# Binding the Na(+)-translocating NADH-quinone reductase subunit C

The target is Na(+)-translocating NADH-quinone reductase subunit C from Granulibacter bethesdensis.

Target sequence: MKNRFFLLASVPAAIIGCAAYAETYFTVAQVQALMFPGQTLTEDFRKMTDAQKQEIENRSNTNVEHHKVKLWRAPDGGALMVDQVTGKHEYITYAVAIDKNGAVRDIEIMDYRETYGGQIKDASWRQQFVGKTLDSPLTLEKDIRNISGGTLSARHITDGVRRLLTTYAVLYNNGRQ

Starting minibinder: QRRGAMTPVDIAQLRELLEALREQYQELQRVGPKNGRKRREIIHQMGKILRAIMFILDKYEQQ

Here is the predicted structure of the unmutated complex.
């Protein structure tokens, strides 16, 4: 490589690749460590039947887009679920930690790429979900406050959490493991 | 699991949390001092990561 000028011209592409990390906030491994520190999680992915899909949709008043459920079980009796919803134009990837009683322990936004609505990442907004159960409304403008300029993202995450709690009950709480 | 060597799972989790912390610090630098609200939320997230790190380390110390 005799000419430094050609090497300098190719380096910017690597820097652009590093900029892509700014759009992803947490990997699955990172949210496992963050939300279940010191615990070895066990993968328990399932595929819902069409009947289970209909039950979940009816009980949660949401649309189920996929039959596959991504869940990990924790030794403390809780579970971690990872899901995607659509914002206005892009997917939003998020995680829900559920305690042994089926209540939300925590939520995290793992990947958010929209220009607006990023306030769903804020701790003060996410805290509203802590302690919610299937008996909670989990509904925008009822027990979950909206985000100005981010209503679709806020609605879809809120509906998503309600859908995931319902999915957990239908596939995991009523089953026997 | 008391005071022995750290398990490979706990070492891997500490590495993931430290990487997440580094990413939050880099985002804090990008935001700069003028957006106080976003800076406070990043610092809050860093605190959450640090508490998870300390939770793991506490398994191996002084008890």
């Amino acid at each position: 490589m005799k000419n430094r000028f050609f090497l300098l011209a190719s380096v910017p592409a690597a820097i652009i690749g590093c900029a892509a990390y700014a759009e992803t906030y947490f990997t699955v491994a990172q949210v496992q460590a963050l939300m279940f520190p010191g615990q070895t999680l066990t993968e328990d992915f399932r595929k819902m039947t069409d009947a289970q899909k209909q039950e979940i949709e009816n009980r949660s008043n949401t649309n189920v887009e996929h039959h596959k459920v991504k869940l990990w079980r924790a030794p403390d009796g809780g579970a971690l679920m990872v899901d995607q919803v659509t914002g206005k134009h892009e997917y939003i990837t998020y995680a829900v930690a559920i305690d042994k009683n089926g209540a939300v322990r925590d939520i995290e936004i793992m990947d958010y790429r929209e220009t607006y609505g990023g306030q769903i990442k804020d701790a003060s907004w996410r805290q509203q979900f802590v302690g919610k159960t299937l008996d909670s409304p989990l509904t925008l403008e009822k027990d979950i406050r909206n985000i100005s300029g981010g209503t679709l993202s806020a609605r879809h995450i809120t509906d998503g959490v309600r859908r995931l709690l319902t999915t957990y009950a239908v596939l995991y709480n009523n089953g026997r493991q | 699991q008391r005071r022995g060597a750290m398990t490979p799972v706990d070492i891997a989790q500490l590495r993931e949390l430290l990487e997440a912390l580094r990413e939050q610090y880099q985002e804090l630098q990008r935001v700069g001092p003028k957006n106080g609200r976003k800076r406070r939320e990043i610092i809050h997230q860093m605190g959450k990561i640090l508490r998870a790190i300390m939770f793991i380390l506490d398994k191996y110390e002084q008890q």

Every structure and every effect on binding described here is a computed estimate, and none has been measured.

## Trial 1: A20F and E41R

Were the binder to take on A20F and E41R, the predicted result would be a loss of binding. On the binder's first helix, Phe20 keeps alanine's contacts with the target's Phe26 and Gln30 and adds Leu34. On its second helix, Arg41 replaces a glutamate that sits near the like-charged target Asp122. It forms a salt bridge there, but approaches the target's positive Lys121 and trades a hydrogen bond to the backbone of Ala123 for one to Gly118. One repulsion may simply replace another. The starting design stays.

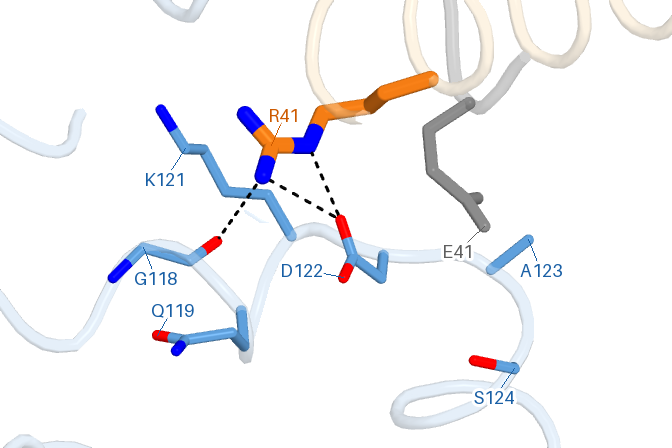
E41R near target Gly118, Lys121, Asp122 and Ala123, with the old side chain gray, the new one orange and target residues blue. Each close-up shows one of several predicted models, with close polar atoms joined by dashes; the description keeps to bonds found in a majority of the models.

## Trial 2: L17Y and Q45D

For the L17Y and Q45D variant, predicted binding is far worse, and no reliable complex emerges. Binder Leu17 normally rests against the target's helical Ala33 and Leu34, a nonpolar patch that tyrosine may fit poorly. Binder Gln45 hydrogen-bonds to the target's Glu108 and Arg126, and an aspartate could be repelled by the former. Neither mutation is kept.

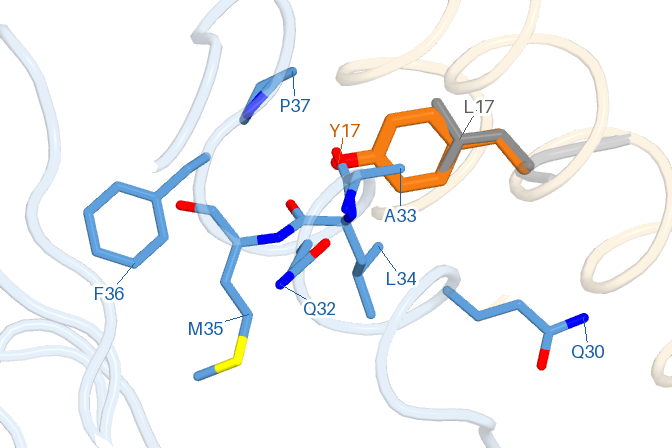
L17Y, overlaid on the earlier pose, beside target Ala33 and Leu34.

## Trial 3: L17Q and E41S

L17Q with E41S, compared with the best design so far, is predicted to reduce affinity sharply. The binder's placement becomes uncertain. Glutamine would put a polar amide against the target's Ala33 and Leu34, and serine may be too short to retain the glutamate's contacts with target Asp122 and Ala123. Both are dropped.

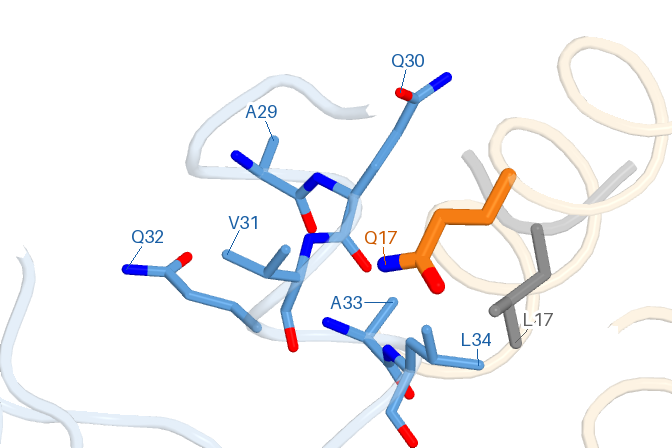
L17Q, overlaid on the earlier pose, near target Gln30, Ala33 and Leu34.

## Trial 4: L17K and E19T

With L17K and E19T, the binder is expected to hold the target far more loosely, again without a dependable pose. Binder Glu19 only grazes the target's Gln30, so suspicion falls on Lys17, which would bring a charge into a nonpolar contact. The pair is discarded.

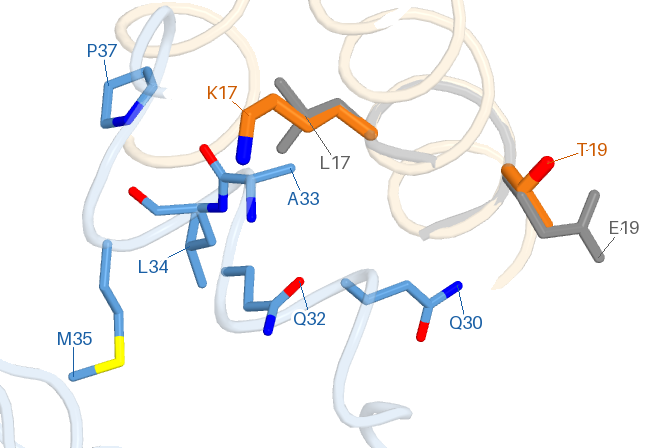
L17K and E19T, overlaid on the earlier pose, with target Gln30, Ala33 and Leu34.

## Trial 5: A20L and Q24L

Adopting A20L and Q24L would lower predicted binding. Binder Leu20 meets the same target residues as alanine, Phe26 and Gln30, while Leu24 gives up glutamine's faint touch on Phe26. Binder Glu41 gains a salt bridge to target Arg126, but binder Ala52 loses target Leu34. The added hydrophobic bulk finds no new partner, and the starting design stands.

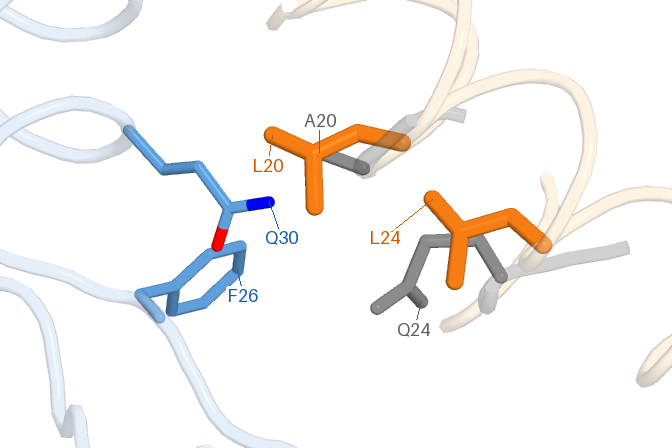
A20L and Q24L beside target Phe26 and Gln30.

## Trial 6: E16M and Q24D

For the E16M and Q24D variant, the modelled interface binds far worse. Binder Met16 lies against the target's Ala29 and Gln30 as glutamate does, and Asp24 makes no lasting contact. Although binder Glu41 gains a hydrogen bond to target Ser124, the first helix seems to loosen: its Val9 leaves target Thr40, and its Ala20 leaves target Phe26 and Gln30. Neither mutation is retained.

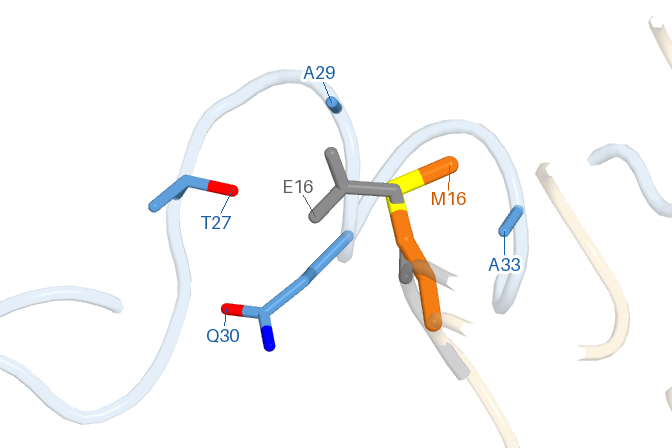
E16M beside target Ala29 and Gln30.

## Trial 7: V9A and A52L

V9A with A52L is predicted to cut affinity steeply relative to the best design so far, leaving no trustworthy pose. Binder Ala52 nestles against the target's Leu34 and Pro37, where leucine may not have room. Shortening binder Val9 could also cost its contact with target Thr40. Both are set aside.

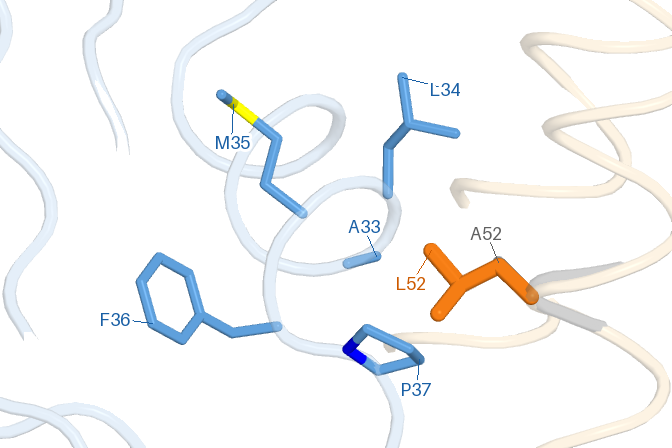
A52L, overlaid on the earlier pose, near target Leu34 and Pro37.

## Trial 8: A52S and F55Y

As for A52S and F55Y, the computed grip on the target is much looser. Each adds a hydroxyl beside the target's Pro37, and both residues still touch it. Binder Ser52 exchanges alanine's packing against target Leu34 for a hydrogen bond to its backbone, and the binder shifts. Close nonpolar contact may be worth more here than that bond. The starting design remains.

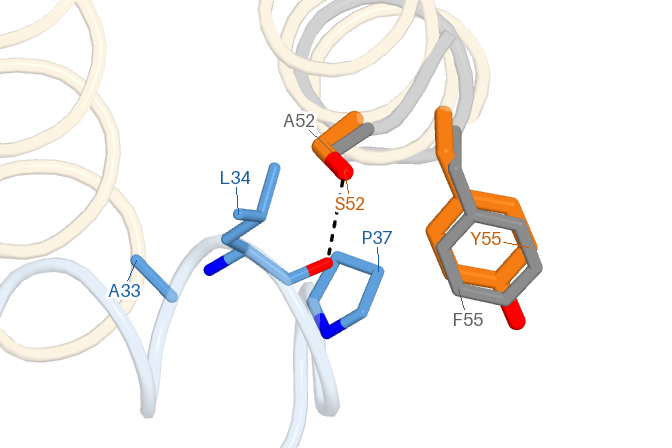
A52S and F55Y with target Ala33, Leu34 and Pro37.

## Trial 9: E16Q and Q45M

Were the binder to acquire E16Q and Q45M, the predicted result would be improved binding. Binder Gln16 sheds a charge while staying against the target's Ala29 and Gln30. Binder Met45 gives up hydrogen bonds to target Glu108 and Arg126 but keeps contact with Phe26, whose aromatic ring plausibly suits a flexible, nonpolar side chain. The credit cannot be divided, and both mutations enter the best design so far.

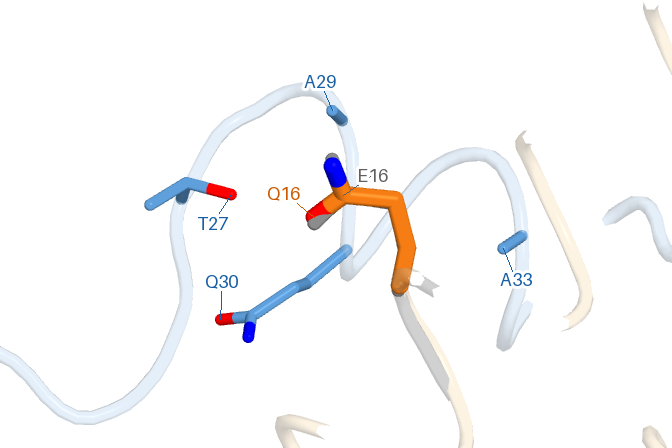
E16Q beside target Ala29 and Gln30.

## Trial 10: E23R and F55T

For the E23R and F55T variant, predicted binding is better. Where binder Glu23 only brushes the target's Tyr25 and Gln30, the longer arginine hydrogen-bonds to the backbone of Tyr25, in a loop. Binder Thr55 maintains phenylalanine's contact with target Pro37, so a ring appears unnecessary there. Either mutation could supply the gain, and both are carried forward.

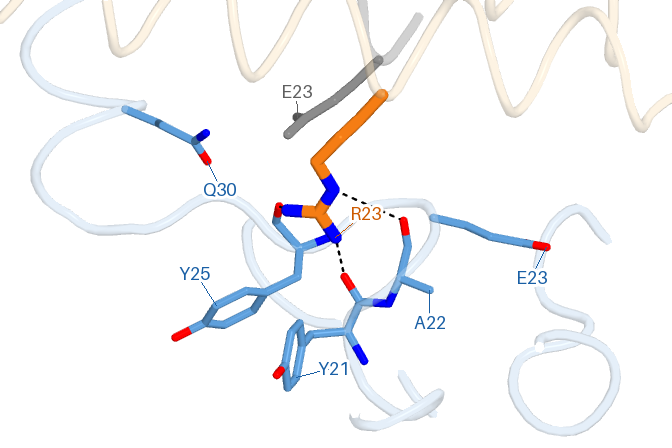
E23R near target Glu23, Tyr25 and Gln30.

## Trial 11: L17Y and Q24E

Against the best design so far, L17Y with Q24E is predicted to reduce affinity greatly, and the complex has no well-defined arrangement. Binder Gln24 now has no persistent target contact, which points again to the loss of Leu17 from the target's Ala33 and Leu34. Neither mutation is adopted.

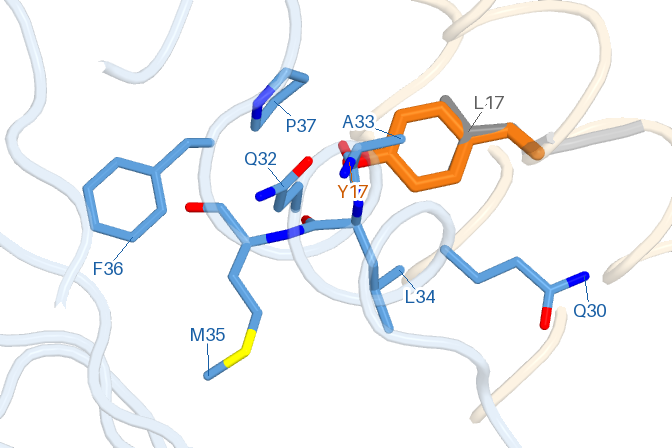
L17Y, overlaid on the earlier pose, with target Ala33, Leu34 and Pro37.

## Trial 12: A20L and I53M

Carrying A20L and I53M, the binder is expected to bind about as well as the best design so far. Binder Leu20 firms up what is now a marginal contact with target Phe26 and Gln30, while position 53 stays clear of the target. Binder Arg23 loses its bond to target Tyr25, and binder Ala52 loses target Leu34, perhaps offsetting the added packing. The pair is not kept.

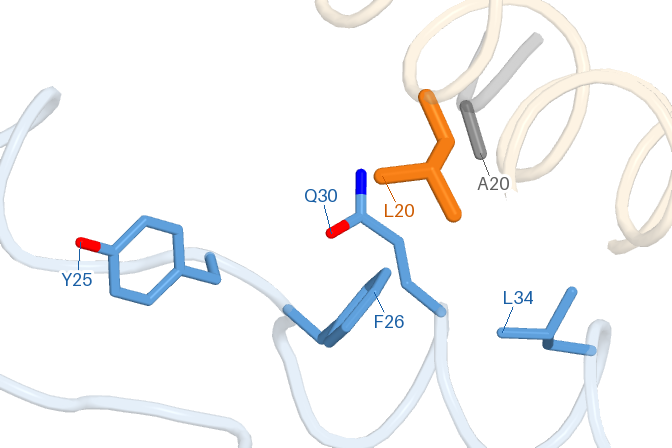
A20L near target Tyr25, Phe26, Gln30 and Leu34.

## Trial 13: R30Y and A52Q

Introducing R30Y and A52Q would bring a large predicted loss of binding. Binder position 30 engages the target neither before nor after. Binder Gln52 retains contact with target Leu34 and Pro37 and hydrogen-bonds to the Leu34 backbone, while binder Gln13 gains contacts with target Phe36 and Pro37. These additions do not explain the loss, though leucine, serine and glutamine together suggest that position 52 tolerates little beyond alanine. Both mutations are dropped.

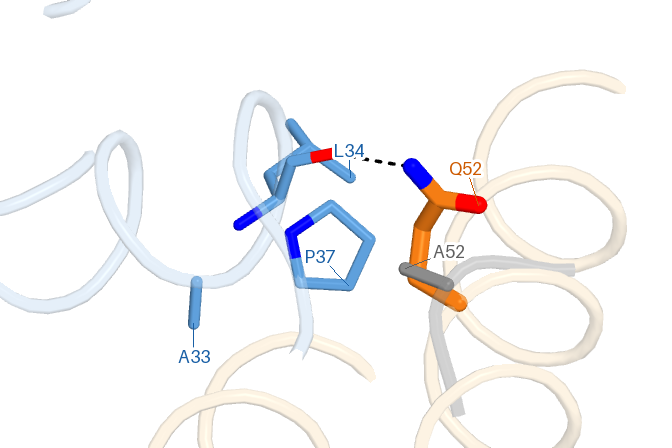
A52Q beside target Ala33, Leu34 and Pro37.

## Trial 14: V9T and Q62P

For the V9T and Q62P variant, modelled binding is essentially unchanged. Threonine, shaped much like valine, preserves the binder's contact with target Thr40, and position 62 lies in the binder's tail, making no stable contact. Binder Arg23 again loses its bond to target Tyr25, suggesting that this bond is dispensable. The best design so far stays.

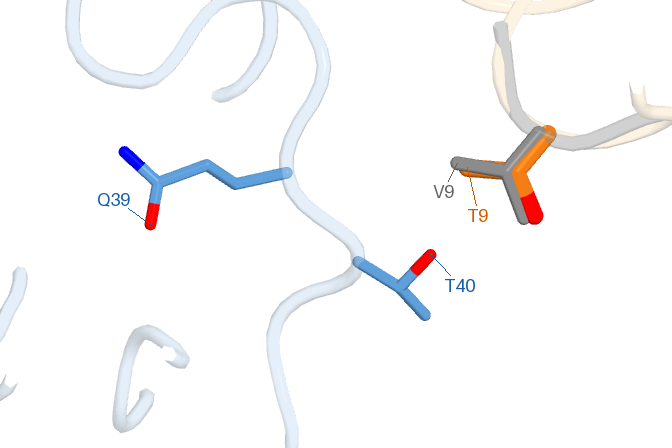
V9T beside target Gln39 and Thr40.

## Trial 15: A12S and Q26R

A12S with Q26R, compared with the best design so far, is predicted to preserve affinity. Both lie on the binder's first helix, and neither position holds a target contact before or after, which probably explains their indifference to added polarity. They are not carried forward.

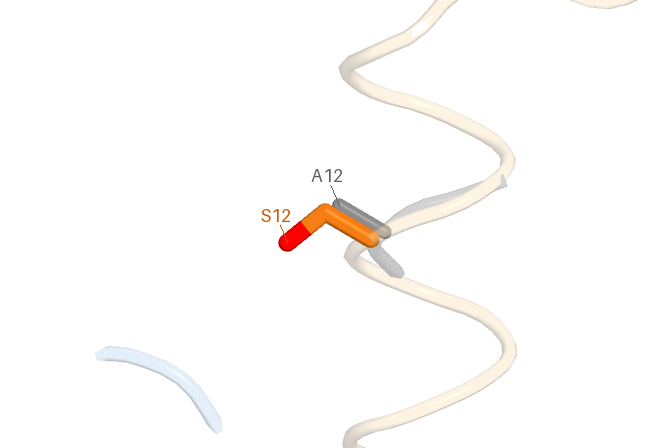
A12S, with no target residue near enough to be drawn.

## Trial 16: Q24Y and K48E

With Q24Y and K48E, the binder is expected to hold the target more loosely. Binder Tyr24 gains contact with target Phe26. Binder Lys48, however, lies along the target's Leu34 and forms salt bridges with Asp106 and Glu108 on a strand, despite nearby Arg126. Glutamate pairs with that arginine but faces the acids and loses Leu34, which probably outweighs the new aromatic contact. Neither is retained.

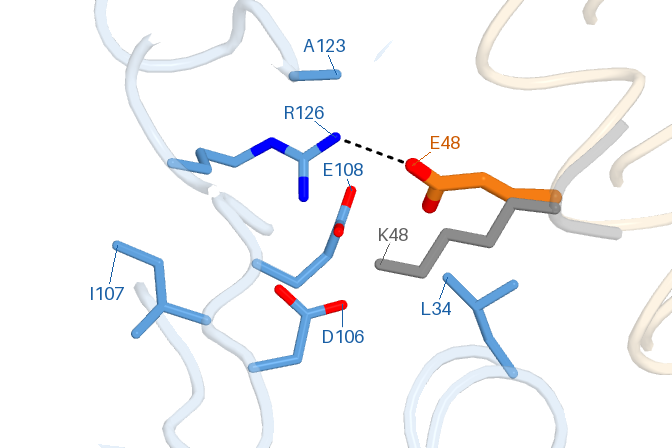
K48E among target Leu34, Asp106, Glu108 and Arg126.

## Trial 17: I56Q and K59L

Were the binder to take on I56Q and K59L, predicted binding would fall steeply. Binder Gln56 loses isoleucine's packing against target Pro37 and merely skims Gly38. Binder Leu59 touches Gly38 but cannot make lysine's hydrogen bond to its backbone. Binder Ala20 settles onto target Gln30, yet binder Val9 and Gln13 lose target Thr40 and Ala33, respectively. The original pair appears to secure this end of the interface, and it stays.

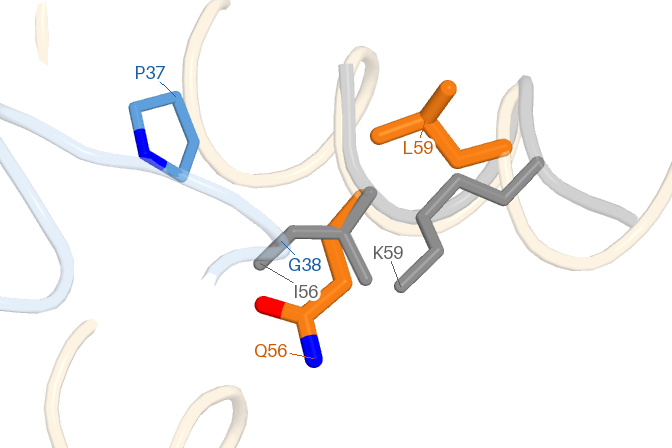
I56Q and K59L beside target Pro37 and Gly38.

## Trial 18: A20L and K38A

For the A20L and K38A variant, predicted binding is about the same. Binder position 38 has no regular target partner in either form. Binder Leu20 rests on target Phe26 and Gln30, and binder Gln16 gains a hydrogen bond to that glutamine. As in the other Leu20 variants, binder Ala52 loses target Leu34, so packing seems to be redistributed with no net gain. The mutations are not kept.

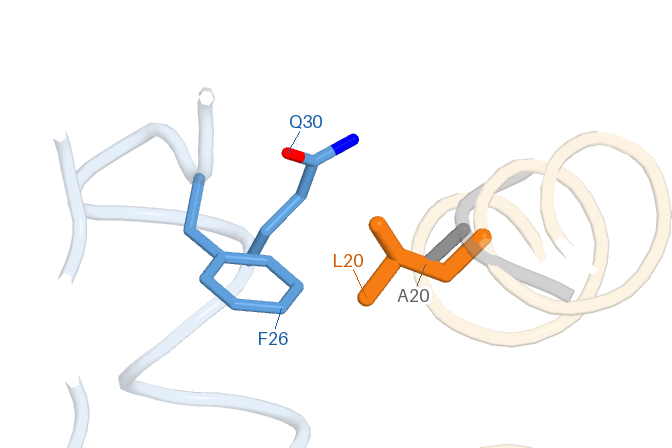
A20L beside target Phe26 and Gln30.

## The resulting design

The best design overall comes from trial 10 and carries E16Q, E23R, Q45M and F55T. It is predicted to bind far better than the starting design, with a confidently modelled interface.

Final sequence: QRRGAMTPVDIAQLRQLLEALRRQYQELQRVGPKNGRKRREIIHMMGKILRAIMTILDKYEQQ

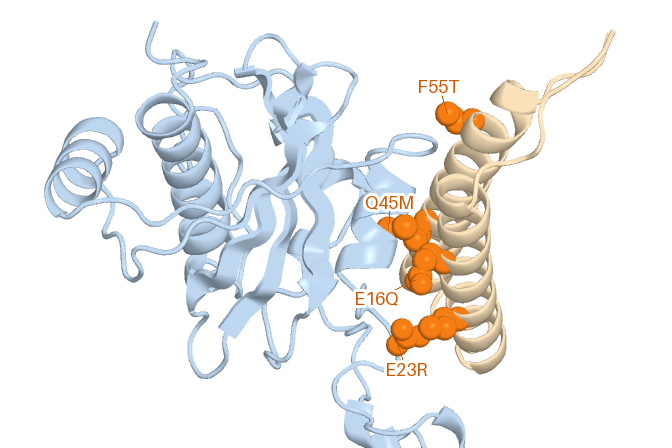
The whole final complex, with the target pale blue, the binder pale orange and side chains that differ from the start as orange spheres.

## What this target wants from a binder

Because the mutations come in pairs, preferences at single positions are inferences. The predictions favor a close nonpolar fit around the target's Ala33, Leu34 and Pro37, supplied by binder Leu17, a small Ala52 and Ile56. Binder Met45 suits target Phe26, a neutral Gln16 suits target Ala29 and Gln30, and threonine suffices at binder position 55.

Around this core, they favor a positive Lys48 facing target Asp106 and Glu108, and Lys59 reaching the backbone of target Gly38. Binder Gln13 bonds to that same loop and binder Arg37 pairs with target Asp122, though neither is tested. Binder position 9 accepts valine or threonine, and Arg23 belongs to a favorable pair even though its hydrogen bond seems optional.

The predictions disfavor polar, charged or aromatic replacements for binder Leu17, larger or more polar residues at 52, an acid at 48, and giving up Ile56 and Lys59 together. Extra bulk at binder position 20 brings no predicted gain, and added contacts alone are no assurance of a better design.